# Side-chain swaps in a nanobody against ribosomal protein bS6

How does a binder cover a sheet that mixes greasy and charged side chains? Small ribosomal subunit protein bS6, from Gammaproteobacteria, poses this problem: its strands present aliphatic and aromatic groups beside glutamate and arginine, with a loop and a helix nearby. The structures and outcomes here all come from computation and have not been checked by experiment.

Target sequence: MKHYEIVFLVHPDRKNQLATMIQNYKKIIESDGGQIHRLEDWGKRQLAYLINKVHKANYSLMNIECTKDALNKLTTSFRFNDAIIRYLIIKVNEPITAMSSILNKEQDLKKLPKINKYENKN

Starting nanobody: DVQLQESGGGLVQAGGSLRLSCAASGSVLSMDLLGWWRQAPGKEREFVARIFFASITQLADSVKGRFTISIDSAENTLALQMNRLKPEDTAVYYCFAIRGGNYWGQGTQVTVSS

Numbering runs sequentially along each chain, not by an antibody scheme. Each round makes one swap in the nanobody and compares it with the running best, initially the starting design.

## Round 1: I56V

What happens when CDR2's isoleucine 56 loses a carbon to become valine?

Result: Predicted affinity rises, and V56 joins the running best. Isoleucine lies against target W42, R45, Y59 and I102; valine keeps all but R45 as the binder repositions. The smaller side chain may fit more comfortably, though the contacts alone do not explain the gain.

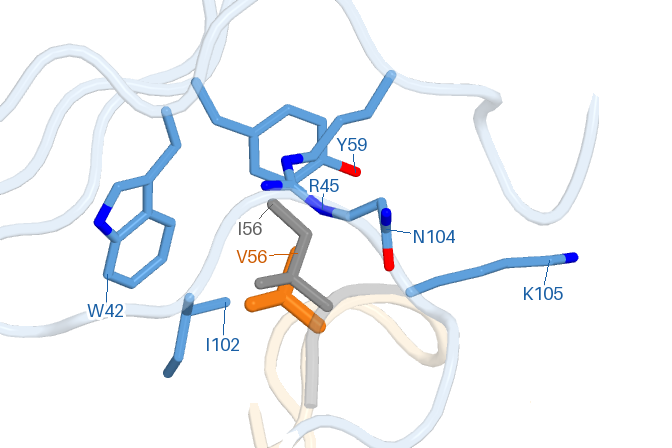
I56V near target W42, R45, Y59 and I102, with the old side chain gray, the new one orange and target residues blue. These views use one predicted model apiece and draw its polar contacts as dashes; only those that persist from model to model count as bonds in the text.

## Round 2: S55G

How does glycine compare with serine at CDR2 position 55?

Result: The swap is predicted to be harmful and is dropped. Serine hydrogen-bonds to the target's Q46 backbone, whereas glycine only grazes Q46 and Y59. Binder V56 now reaches target R45, but that apparently cannot make up for an empty position.

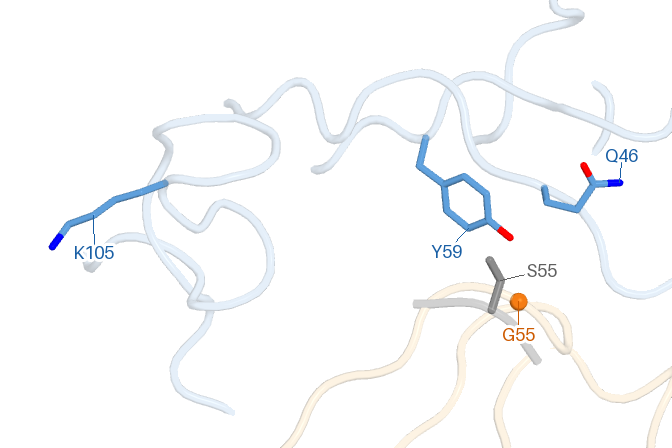
S55G with target Q46 and Y59.

## Round 3: F52L

What follows from replacing CDR2's aromatic F52 with leucine?

Result: The change is predicted to be neutral, so F52 stays. The ring covers target V7, W42 and L88, while leucine retains only W42. A sizeable aliphatic group seems an adequate substitute here.

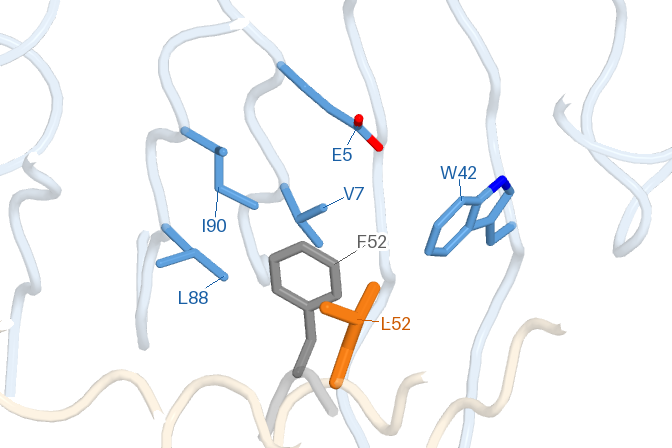
F52L with target V7, W42 and L88.

## Round 4: V56Y

How does tyrosine fare at position 56?

Result: This variant is predicted to bind worse, and V56 remains. Tyrosine keeps target W42 and Y59 but trades I102 for R45, while binder S55 gains a hydrogen bond to Y59. Since valine also outdoes isoleucine, space here is probably limited.

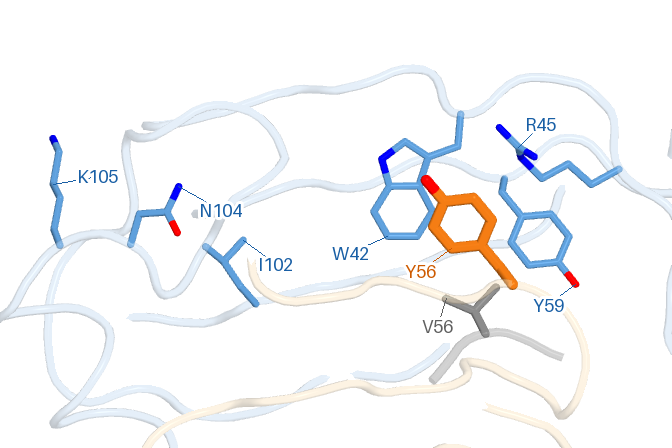
V56Y with target W42, R45, Y59 and I102.

## Round 5: S30T

What does threonine's extra methyl do at CDR1 position 30?

Result: Predicted affinity holds steady, and S30 is kept. Serine brushes target Y49 and R86; threonine rests more fully on Y49, a contact that appears to add little.

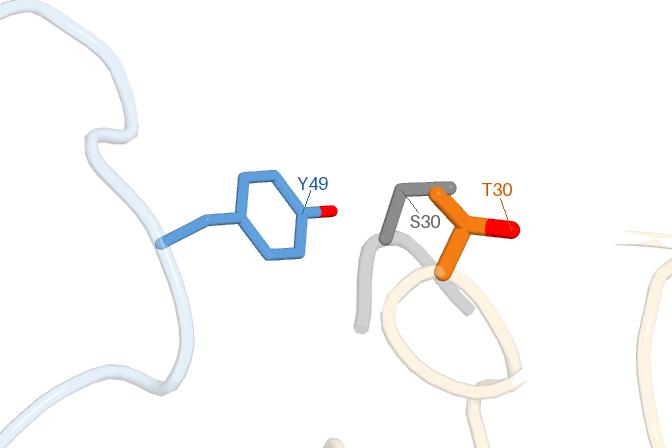
S30T beside target Y49.

## Round 6: D32Q

What if CDR1's charged D32 becomes uncharged glutamine?

Result: The swap is predicted to be harmless but brings no gain, so D32 stays. The salt bridge to target R86 disappears, packing on L88 persists, and binder V56 picks up target R45. The bridge therefore looks dispensable, at least with a polar replacement.

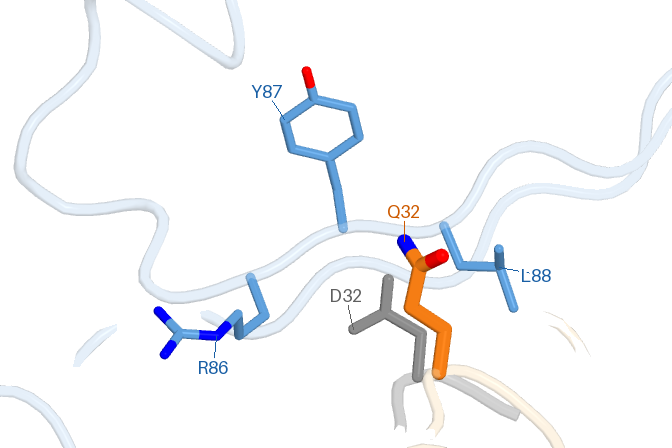
D32Q with target R86 and L88.

## Round 7: F53E

How does the design respond to glutamate in place of CDR2's F53?

Result: It is predicted to be severely deleterious and is discarded. The phenyl ring nestles among target V7, L9, Y59, R86, Y87 and L88. With glutamate, no reliable binding arrangement emerges. Burying a carboxylate in this largely nonpolar patch is probably costly, even near an arginine.

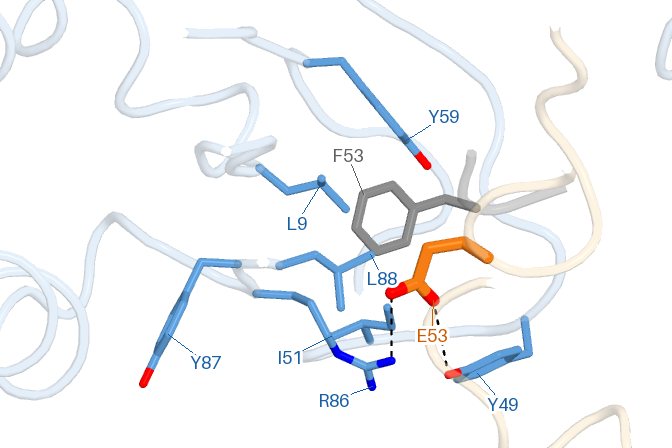
F53E with target L9, Y59, R86, Y87 and L88.

## Round 8: F53N

And what about asparagine, polar but uncharged, at position 53?

Result: Predicted affinity again falls sharply, and F53 stays. The complex is too uncertain for new contacts to be read. Charge cannot be the whole problem; losing the ring's broad nonpolar surface is the likelier common cause.

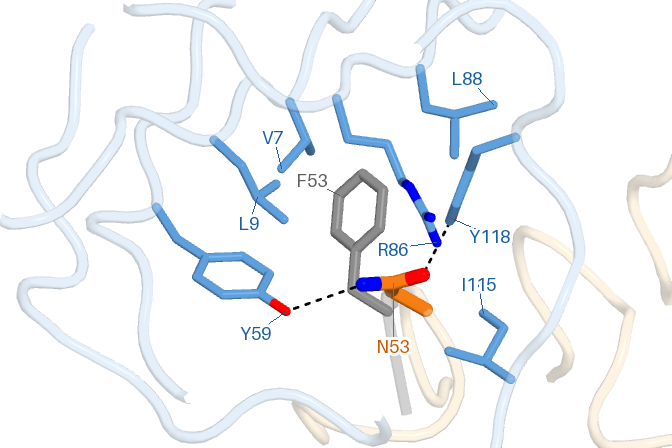
F53N with target V7, L9, Y59, R86 and L88.

## Round 9: L59I

What comes of exchanging the binder's L59, in CDR2, for its isomer isoleucine?

Result: Predicted binding is essentially unchanged, and the swap is not kept. Leucine has no consistent target partner, and isoleucine merely skims target S101. This position seems peripheral.

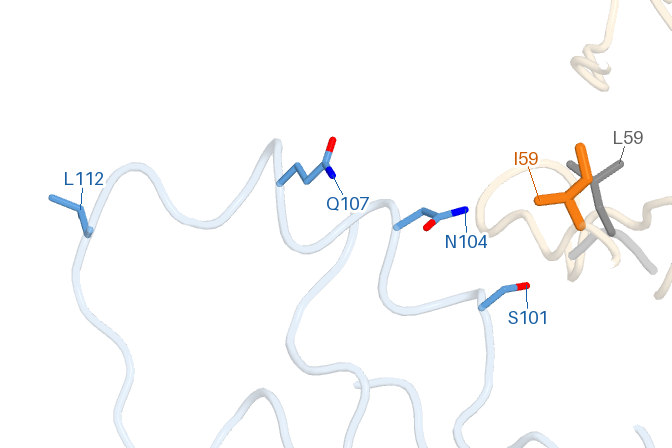
L59I near target S101.

## Round 10: S55T

How does threonine compare with serine at position 55?

Result: It is predicted to be beneficial, and T55 joins V56 in the running best. Serine's hydrogen bond to the target's Q46 backbone gives way to one with Y59, plus packing against loop residues L47 and A48. The added methyl plausibly fills space that serine and glycine leave open.

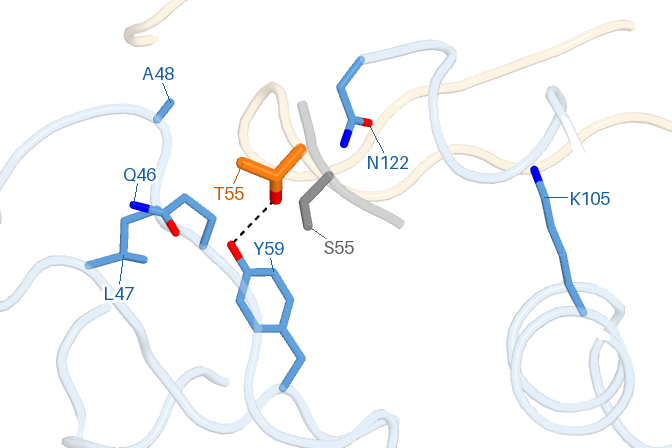
S55T with target Q46, L47, A48 and Y59.

## Round 11: F52T

What does threonine do at position 52?

Result: The design is predicted to bind far worse, so F52 is retained. Threonine touches target V7 but gives up W42 and L88. In the rearranged interface, binder L33 meets target L88, and binder I98 moves from L88 to target I115. Given leucine's result, the position probably needs enough nonpolar bulk to reach W42.

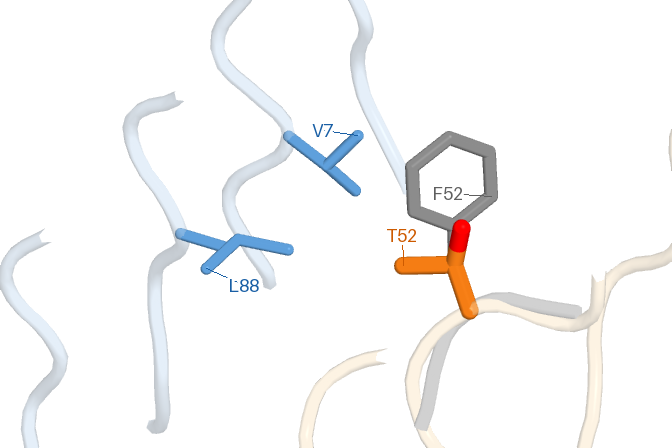
F52T with target V7 and L88, the old binder laid onto the new pose.

## Round 12: S30W

What happens with a much larger residue, tryptophan, at position 30?

Result: The predicted effect is neutral, leaving S30 in place. Both residues hydrogen-bond to target R86 through their own backbone. Tryptophan adds packing on target Y49, and binder L33 gains target L88. As with threonine, covering Y49 seems to earn little.

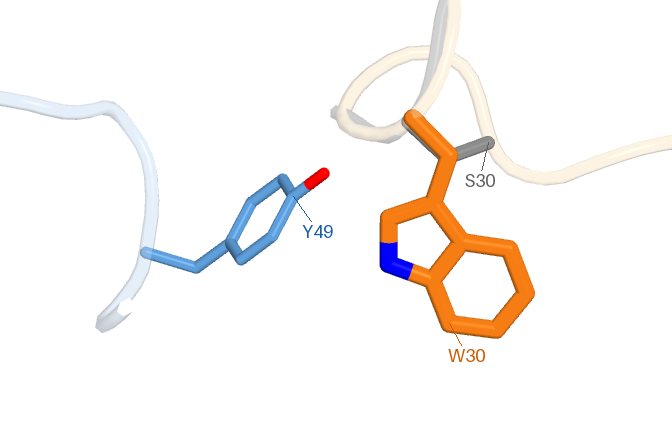
S30W beside target Y49.

## Round 13: F53T

How does the small, branched threonine perform at position 53?

Result: The swap is predicted to be very harmful and is rejected. A hydrogen bond to target Y59 replaces the ring's packing across the sheet. Binder T55 also loses its contact with target A48 and its own bond to Y59, resting against that tyrosine instead. A polar link apparently cannot replace the buried ring.

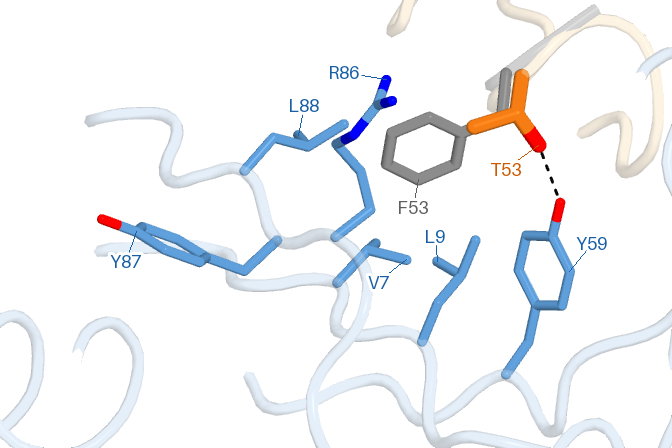
F53T with target V7, L9, Y59, R86, Y87 and L88.

## Round 14: F52W

What if the ring at position 52 grows into tryptophan's indole?

Result: Predicted affinity barely moves, and F52 stays. Tryptophan keeps target V7, W42 and L88 and extends to E5 and I90. Once a leucine-sized hydrophobe is present, further surface seems to bring no net reward.

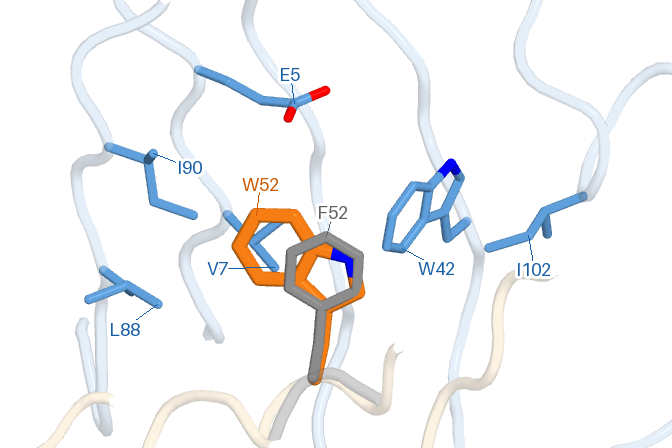
F52W with target E5, V7, W42, L88 and I90.

## Round 15: F53L

How does leucine, nonpolar but not aromatic, do at position 53?

Result: A large fall in affinity is predicted, so F53 remains. Leucine touches target L9, Y59 and R86 but misses V7, Y87 and L88. Together with the polar variants, this suggests that the ring's size and flat shape matter as well as its hydrophobicity.

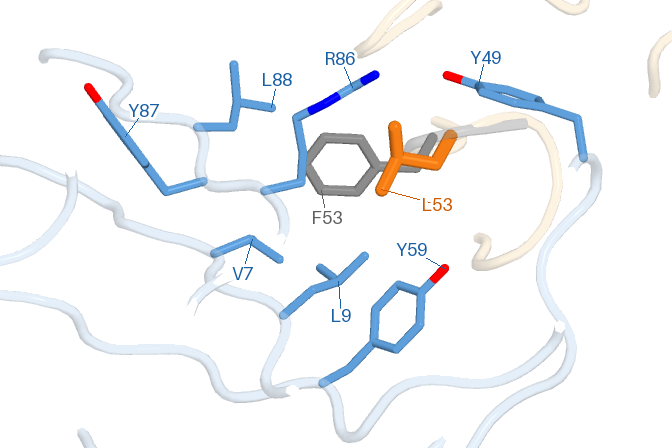
F53L with target V7, L9, Y59, R86, Y87 and L88.

## Round 16: R50A

What is the effect of trimming CDR2's R50 to alanine?

Result: It is predicted to be strongly deleterious, and R50 is kept. Arginine forms a salt bridge with target E5; with alanine, no dependable complex is found. The charge pair may anchor the binder, although this swap removes bulk as well as charge.

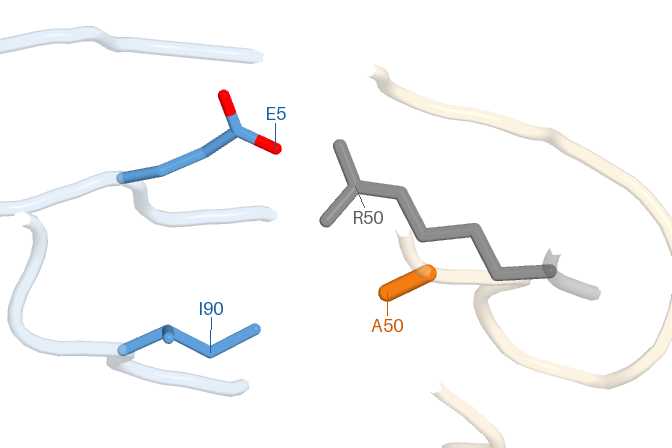
R50A with target E5 and I90.

## Round 17: D32M

How does methionine compare with aspartate at position 32?

Result: The variant is predicted to bind worse and is set aside. Like glutamine, methionine keeps target L88 and loses the R86 salt bridge, so that loss alone cannot explain the decline. A polar group may simply be a better neighbor for the arginine.

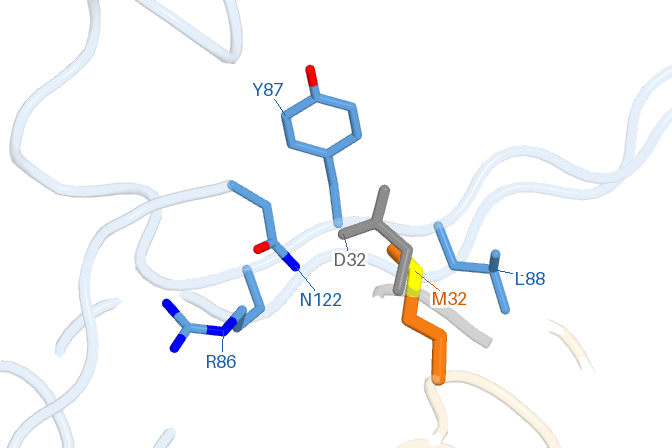
D32M with target R86 and L88.

## Round 18: T55N

What follows when T55 becomes asparagine?

Result: Predicted affinity drops steeply, so T55 stays. Asparagine restores a hydrogen bond to the target's Q46 backbone but forfeits the bond to Y59 and the packing on L47 and A48. Serine also bonds to Q46 and trails threonine, suggesting that the packing matters more.

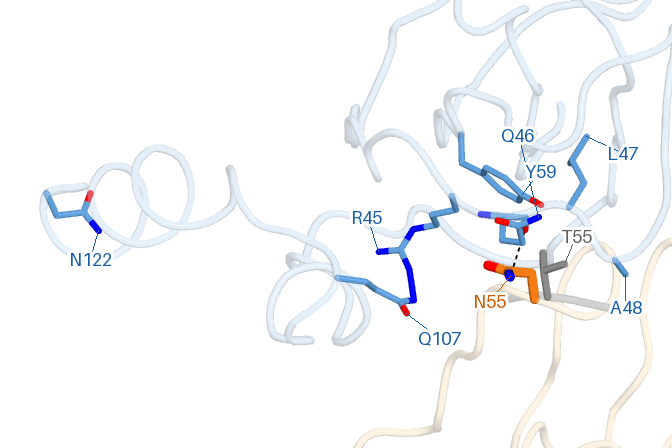
T55N with target Q46, L47, A48 and Y59.

## Round 19: T55I

And what happens with isoleucine, branched like threonine but without a hydroxyl?

Result: The swap is predicted to be helpful, and I55 enters the running best. The hydrogen bond to target Y59 goes, but isoleucine lies against Q46, L47, A48 and Y59. Binder L29 also gains target A48, and F53 gains Y59. Across the variants at 55, branched nonpolar bulk seems to count for more than hydrogen bonding.

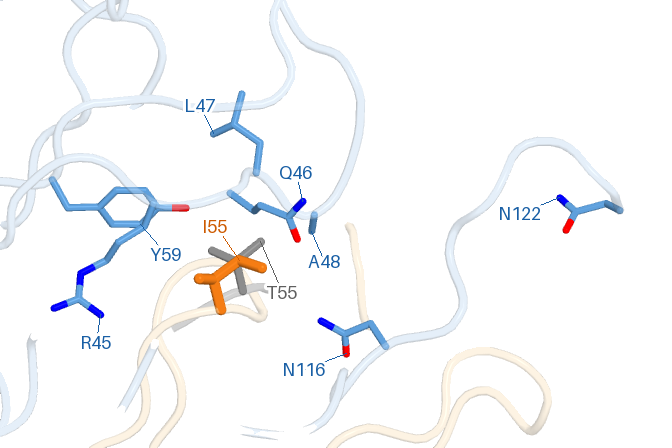
T55I with target Q46, L47, A48 and Y59.

## The resulting design

The overall best carries S55I, reached through threonine, and I56V. It is predicted to bind far better than the starting nanobody, with a confidently modelled interface.

Final sequence: DVQLQESGGGLVQAGGSLRLSCAASGSVLSMDLLGWWRQAPGKEREFVARIFFAIVTQLADSVKGRFTISIDSAENTLALQMNRLKPEDTAVYYCFAIRGGNYWGQGTQVTVSS

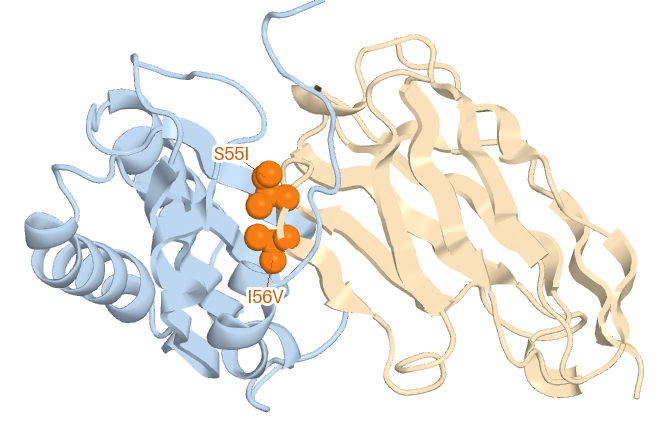
The whole final complex, with the target pale blue, the binder pale orange and side chains that differ from the start as orange spheres.

## What this target wants

The predictions favor an interface carried by CDR2. Phenylalanine at 53 covers the target's sheet around V7, L9 and L88, and arginine at 50 pairs with target E5. Position 52 needs a substantial hydrophobe against target W42, with leucine, phenylalanine and tryptophan about equal. Isoleucine suits 55, against the target's Q46–A48 stretch and Y59, while compact valine suits 56. Binder position 32 prefers a polar side chain, and 30 and 59 tolerate the swaps tried.

The predictions argue against polar residues or leucine at 53, alanine at 50, threonine at 52, glycine or asparagine at 55, tyrosine at 56 and methionine at 32.